# Reading the interface between a minibinder and a YorD domain protein

A lone histidine stands among the leucines of a long helix in the target, a bacteriophage SP-beta YorD domain-containing protein from Paenibacillus. A 74-residue minibinder, built from two helices and a connecting loop, is modelled lying along that helix.

Target sequence: MKFYFQLDGDIIRDAITYPYDGYTEVDLDTTYLPAGINAGYYRLQDGVPVLDLTLKEEVDKASRPADYVELEQRLAAAEAENKKLAEESNANQLALMELHMMLLSVLPDES

Starting binder: SELEREIPAAKEIIAMYRALLSKLRRQLSKAQASGLGSDEAIQNFKSLIKTGEDLLRAYQDALAELEAQYAASQ

That histidine, H100, belongs to a largely nonpolar stretch of the target running from L96 to L107. A more polar patch surrounds target N92, and the binder's loop sits beside target N82. All structures and binding outcomes here are computational estimates, and none has been measured. Each step mutates the parent, meaning the best binder so far.

## Step 1: L to E at position 36

Problem: L36, in the binder's loop, rests against target A77, A78 and E81, and its backbone hydrogen-bonds to N82. Does glutamate here improve predicted binding?

Solution: No, it is a regression, and the parent stays. The variant cannot be placed reliably on the target. A negative charge probably suits neither the alanines nor the acidic E81.

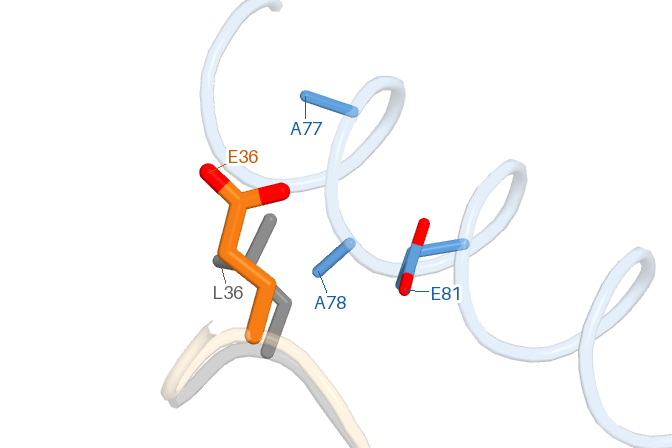
L to E at position 36, with the old side chain gray, the new one orange, and target A77, A78 and E81 blue. Dashes in these pictures mark polar contacts in a single prediction; the text follows the consensus of the predictions, so the two can differ.

## Step 2: Q to S at position 27

Problem: Q27, in the binder's first helix, lies against target E88 and hydrogen-bonds to N92. Is serine bad news for binding?

Solution: Yes, predicted binding suffers, and the mutation is dropped. No dependable pose emerges. Serine is polar too, but is probably too short to reach both partners.

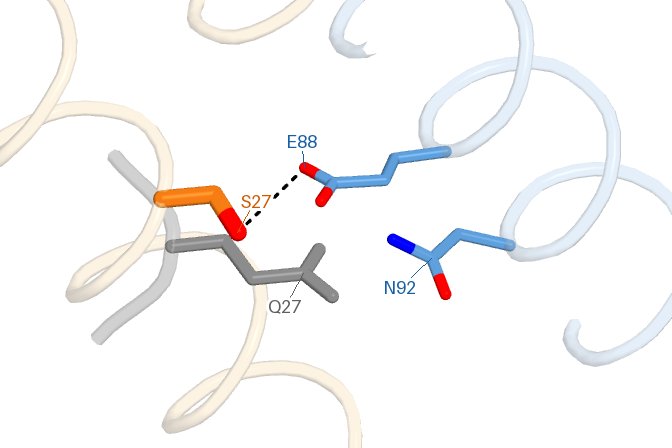
Q to S at position 27, beside target E88 and N92.

## Step 3: E to K at position 6 and L to E at position 48

Problem: E6 in the first helix touches target V106, while L48 in the second touches target N92, Q93 and L96. Do these mutations make the binder stickier?

Solution: Yes, it is predicted to be stickier, and it becomes the parent. K6 still meets V106. E48 lies against target S89 and Q93 and hydrogen-bonds to both, while binder F45 leaves S89. Glutamate may suit this polar patch, but the gain cannot be assigned to either mutation alone.

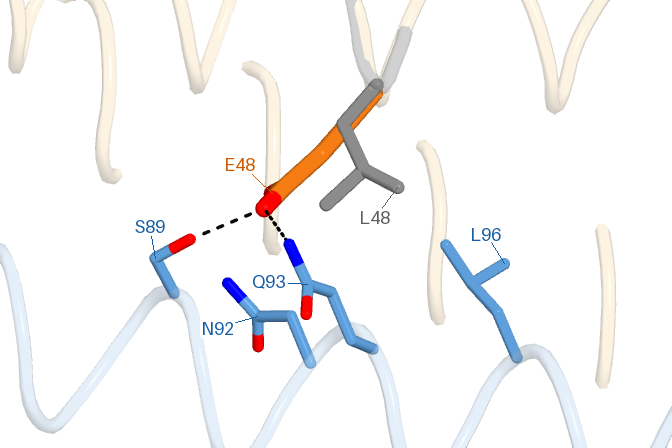
L to E at position 48, with target S89, N92, Q93 and L96.

## Step 4: K to Q at position 23

Problem: K23 in the first helix only grazes target N92. Does glutamine improve complementarity at the interface?

Solution: No, predicted binding is essentially unchanged, so K23 stays. Q23 does hydrogen-bond to N92, but that bond may only repay the cost of giving up bonds to water.

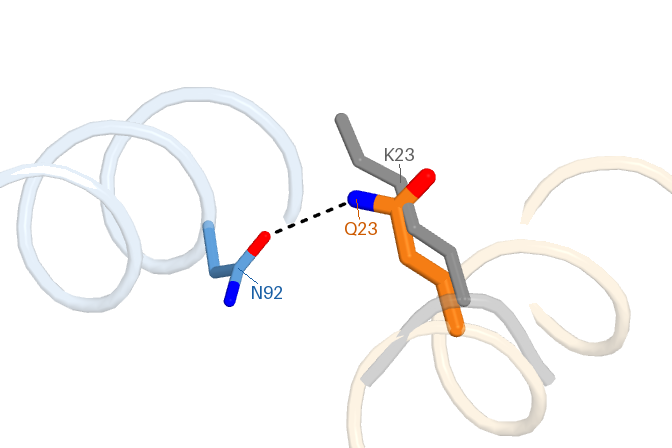
K to Q at position 23, near target N92.

## Step 5: I to S at position 13 and E to F at position 48

Problem: I13 in the first helix nestles against target M102 and L103, and binder E48 hydrogen-bonds to target S89 and Q93. Is this variant an improvement?

Solution: No, it is a large predicted regression, with no trustworthy pose, and is set aside. Serine probably strips away nonpolar packing, while phenylalanine may crowd a polar patch. Either or both could be responsible.

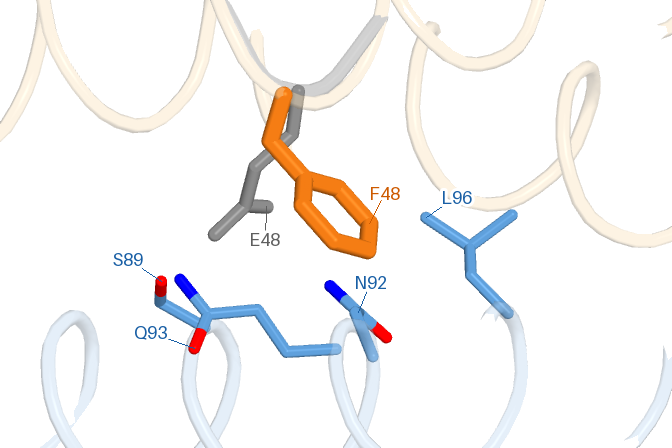
E to F at position 48, overlaid on the parent's pose with target S89, N92, Q93 and L96.

## Step 6: M to L at position 16

Problem: M16 in the first helix leans on target L99. Is leucine bad news for binding?

Solution: No, the prediction is neutral, and the parent keeps M16. Leucine also reaches L99, which suggests that either of these similarly sized nonpolar side chains can do the job.

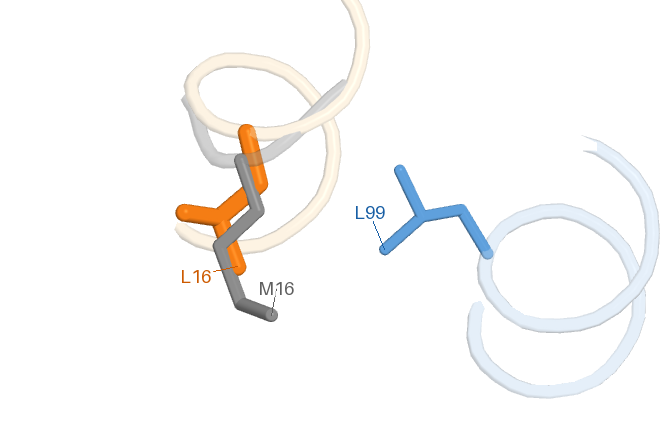
M to L at position 16, beside target L99.

## Step 7: Y to H at position 17

Problem: Y17 in the first helix sits against target L96 and L99. Does histidine make the binder stickier?

Solution: Yes, it is computed to be stickier, and H17 is carried forward. The histidine only brushes those leucines, but binder F45 gains contact with target E88, and binder E48 gains a hydrogen bond to target N92. The smaller ring may let the helices settle more favorably.

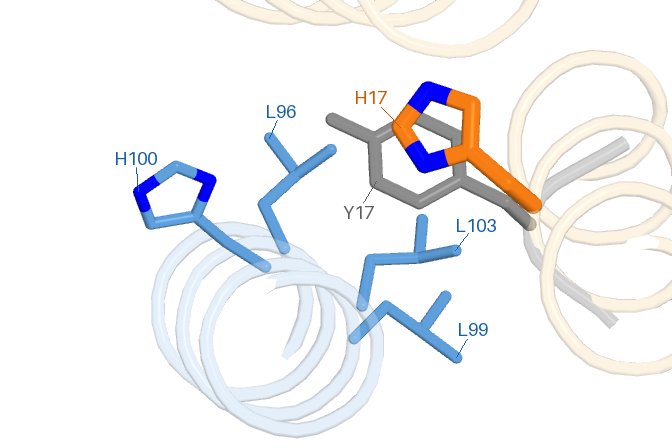
Y to H at position 17, with target L96, L99, H100 and L103.

## Step 8: G to A at position 37

Problem: G37 in the loop makes only glancing contact with target E81, N82 and L85. Does alanine improve the fit?

Solution: No, modelled binding is about the same, and G37 remains. Alanine skims N82 and L85, and binder S34 loses a hydrogen bond to E81. There seems to be room for a methyl group but little reward for it.

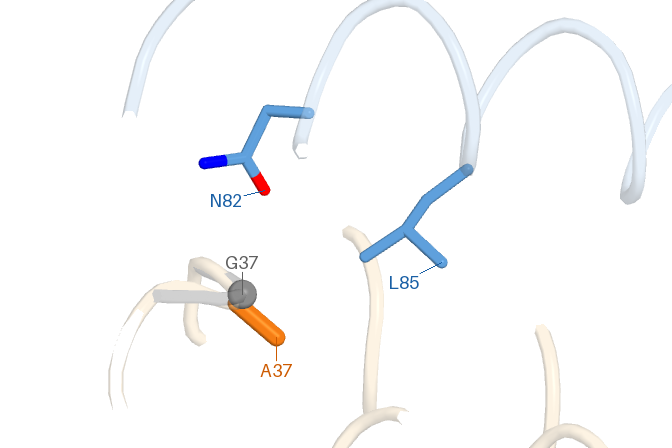
G to A at position 37, near target N82 and L85.

## Step 9: L to K at position 36

Problem: The loop's L36 covers target A77, A78 and E81, with its backbone bonded to N82. Does lysine represent an improvement?

Solution: No, predicted binding regresses, so leucine stays. K36 hardly reaches E81 and N82. Binder F45 regains target S89, but binder Q27 leaves target E88 and binder S34 loses its bond to E81. Since both charges fare poorly, this spot probably prefers nonpolar packing.

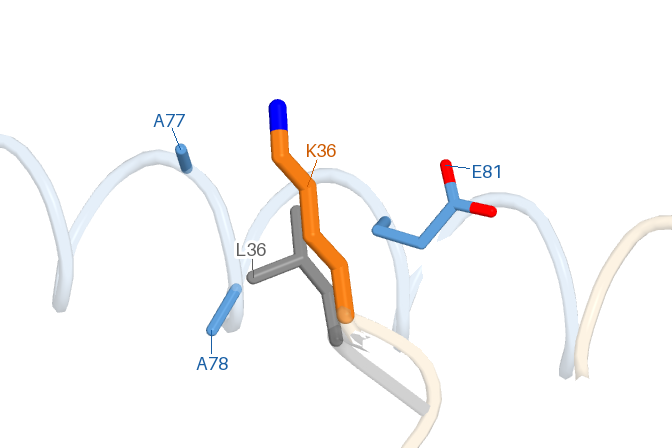
L to K at position 36, with target A77, A78 and E81.

## Step 10: G to H at position 37

Problem: The loop's G37 lies just within reach of target E81, N82 and L85. Is histidine bad news for binding?

Solution: Yes, predicted binding suffers badly, and the parent is kept. The variant has no reliable placement. Given that alanine is tolerated, the likely trouble is the ring's bulk more than the loss of glycine's flexibility.

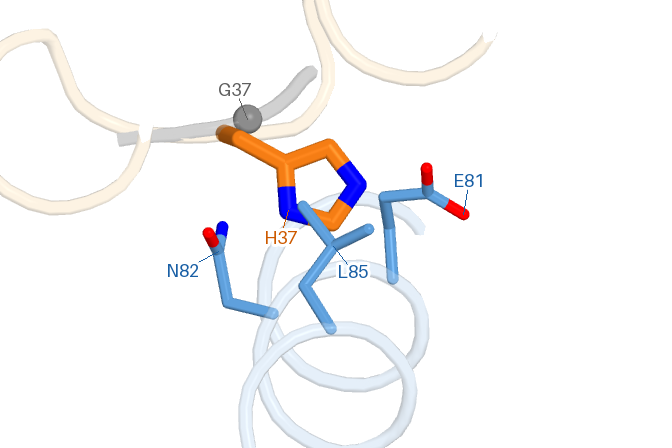
G to H at position 37, overlaid on the parent's pose with target E81, N82 and L85.

## Step 11: Q to H at position 27 and S to Y at position 38

Problem: Binder Q27 touches target E88 and hydrogen-bonds to N92. S38 in the loop bonds to target N82 through both backbone and side chain. Does this pair make the binder stickier?

Solution: No, it is predicted to be far less sticky and is discarded. No convincing pose is found. Rigid rings may disrupt closely fitted hydrogen bonds, though the effects of the two mutations cannot be separated.

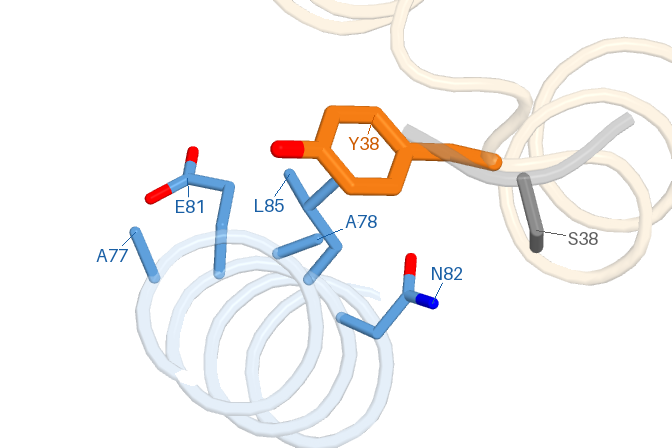
S to Y at position 38, with target A77, A78, E81, N82 and L85.

## Step 12: A to R at position 10

Problem: A10 in the first helix tucks against target L107. Does arginine improve complementarity?

Solution: No, computed binding worsens, and A10 stays. R10 meets target L103 and V106 instead. Binder H17 and F45 gain contacts, but binder K6, I14 and A62 lose target V106, L103 and L107, respectively. The long, charged side chain probably displaces its neighbors from this nonpolar surface.

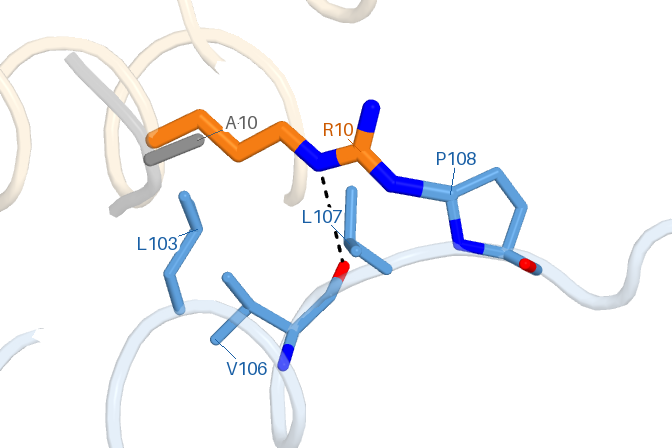
A to R at position 10, with target L103, V106, L107 and P108.

## Step 13: L to I at position 24

Problem: L24 in the first helix presses on target N92. Is isoleucine an improvement?

Solution: Yes, predicted binding improves, and this variant is the new parent. I24 still contacts N92. Binder F45 regains target S89, while binder M16 leaves target M102 and binder S34 loses its bond to target E81. These shifts do not clearly explain the gain, though branching nearer the backbone may fit better here.

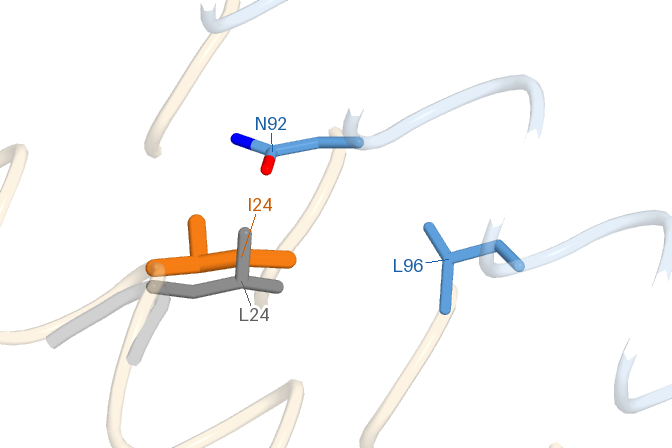
L to I at position 24, beside target N92 and L96.

## Step 14: A to I at position 62

Problem: A62 in the second helix touches target L107 and P108, just beyond the target's helix. Is isoleucine bad news for binding?

Solution: Yes, modelled binding suffers, so alanine is retained. I62 holds only L107, while binder A10 loses that leucine and binder I14 loses target L103. The added bulk may prop the first helix away from the target.

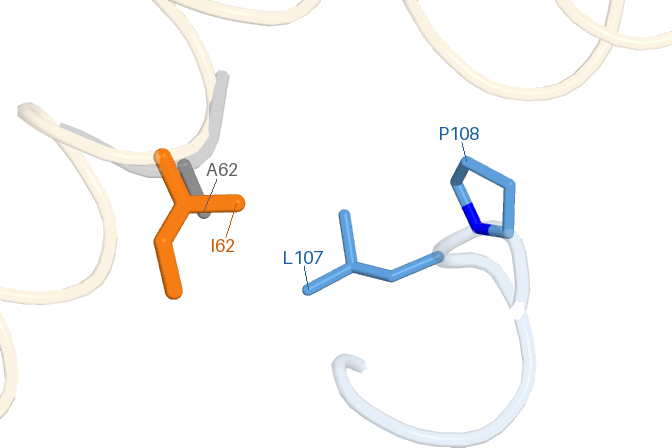
A to I at position 62, with target L107 and P108.

## Step 15: L to V at position 36 and F to W at position 45

Problem: The loop's L36 contacts target A78 and E81 and bonds to N82 through its backbone. F45 in the second helix spans target L85, E88 and S89. Do these mutations make the binder stickier?

Solution: No, it is predicted to be much less sticky, and neither is kept. V36 loses A78 and W45 loses E88. Binder Q27 also leaves E88, and binder S38 and E48 lose hydrogen bonds to target N82 and N92, respectively. A shorter loop residue, a larger ring or both may unsettle the region.

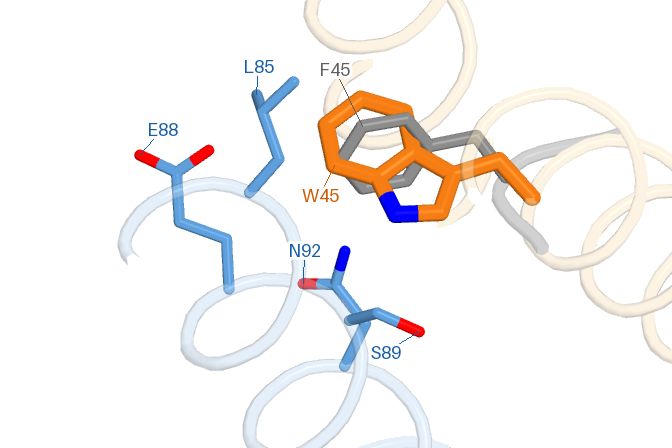
F to W at position 45, with target L85, E88, S89 and N92.

## Step 16: L to F at position 20

Problem: L20 in the first helix fits among target A95, L96 and L99. Does phenylalanine improve complementarity?

Solution: No, predicted binding worsens sharply, and L20 stays. The complex cannot be modelled with confidence. Both residues are nonpolar, so the likely cause is a broad, rigid ring in a space suited to leucine.

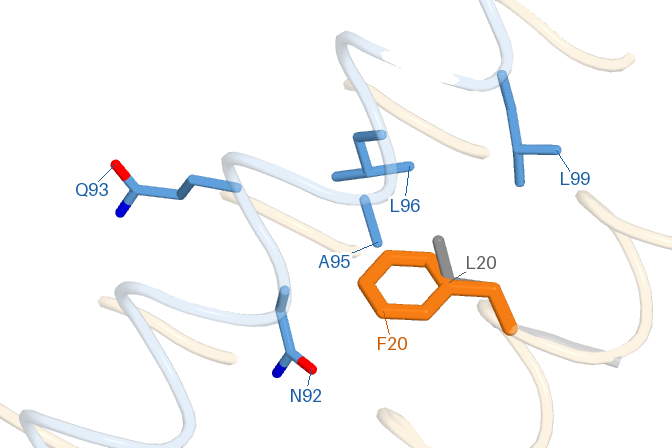
L to F at position 20, overlaid on the parent's pose with target N92, Q93, A95, L96 and L99.

## Step 17: I to V at position 24 and L to K at position 63

Problem: Binder I24 rests on target N92, while L63 in the second helix scarcely meets target L107. Does this variant represent an improvement?

Solution: No, it is a predicted regression, and the parent stands. V24 keeps N92, but K63 has no lasting contact with the target. Binder M16 and H17 gain target M102 and L99, while binder A10 and I14 lose target L107 and L103. Either the smaller side chain or the new charge might shift the packing.

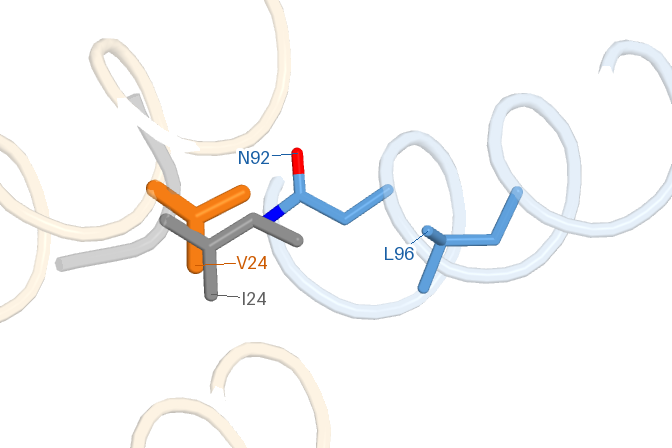
I to V at position 24, beside target N92 and L96.

## Step 18: Y to A at position 59

Problem: Y59 in the second helix hydrogen-bonds to target H100 and lies against both it and L103. Is alanine bad news for binding?

Solution: No, the news is neutral in the prediction, and the parent keeps Y59. Alanine retains only L103. Binder A10 loses target L107, and binder I13 and I14 lose L103. However, I13 gains target V106, and binder K6 forms a hydrogen bond to the L107 backbone and a salt bridge with target D109. These gains may offset the losses.

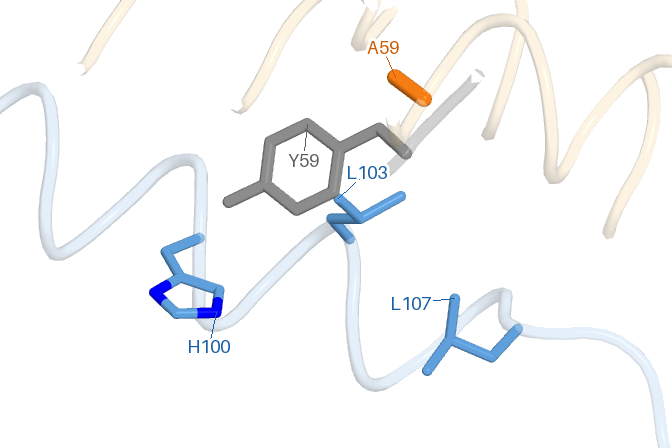
Y to A at position 59, with target H100, L103 and L107.

## Step 19: E to A at position 48

Problem: Binder E48 lies against target S89 and Q93, hydrogen-bonding to both and to N92. Does alanine make the binder stickier?

Solution: No, it is predicted to be about equally sticky, so E48 remains. A48 merely grazes target L96. Binder S34 recovers its bond to target E81, and binder F45 leaves S89. The glutamate's hydrogen bonds apparently add little on balance, a further reason not to credit them with the gain in step 3.

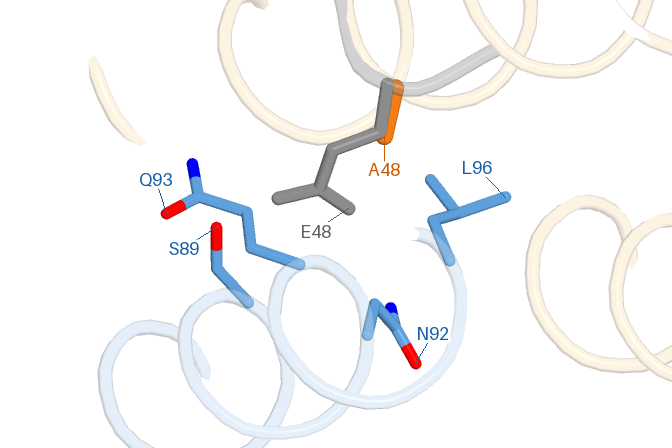
E to A at position 48, with target S89, N92, Q93 and L96.

## The resulting design

The best-ranked variant is the one from step 13. It carries E to K at position 6, Y to H at position 17, L to I at position 24 and L to E at position 48. Its predicted binding is far better than that of the starting design, and its interface is modelled with confidence.

Final binder: SELERKIPAAKEIIAMHRALLSKIRRQLSKAQASGLGSDEAIQNFKSEIKTGEDLLRAYQDALAELEAQYAASQ

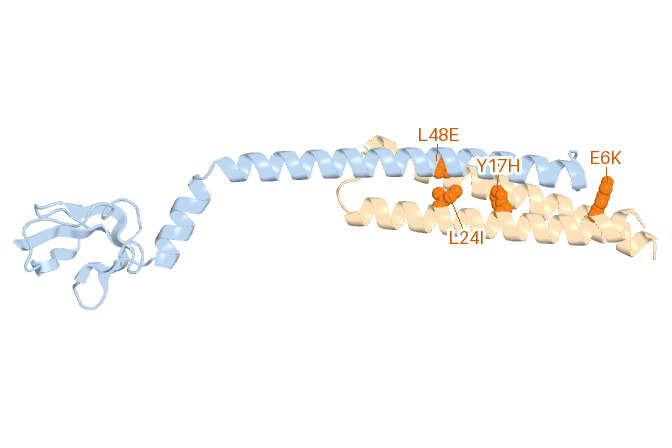
The whole final complex, with the target pale blue, the binder pale orange and the side chains that differ from the start as orange spheres.

## What this target wants from a binder

Along the target's nonpolar stretch, the predictions favor closely sized nonpolar side chains. Binder L20 fits against target A95, L96 and L99, and small alanines at binder positions 10 and 62 suit target L107. Binder I13 and I14 cover target L103, though neither is tested alone, and position 16 accepts methionine or leucine.

Toward the middle of the site, the predictions favor histidine over tyrosine at binder position 17, isoleucine over leucine at 24, and a glutamine at 27 that reaches target N92. Around the loop, they favor nonpolar leucine at 36 and glycine or alanine at 37. Binder S38 on target N82 and binder F45 on target L85 also seem worth keeping, although that evidence comes from paired mutations.

The changes to avoid, by these predictions, are a charge at binder position 36, a short side chain at 27, and bulky residues at 10, 20, 37 or 62. Hydrogen bonds from positions 23, 48 and 59 appear optional, so the predictions favor getting side-chain size and shape to fit over adding more polar contacts.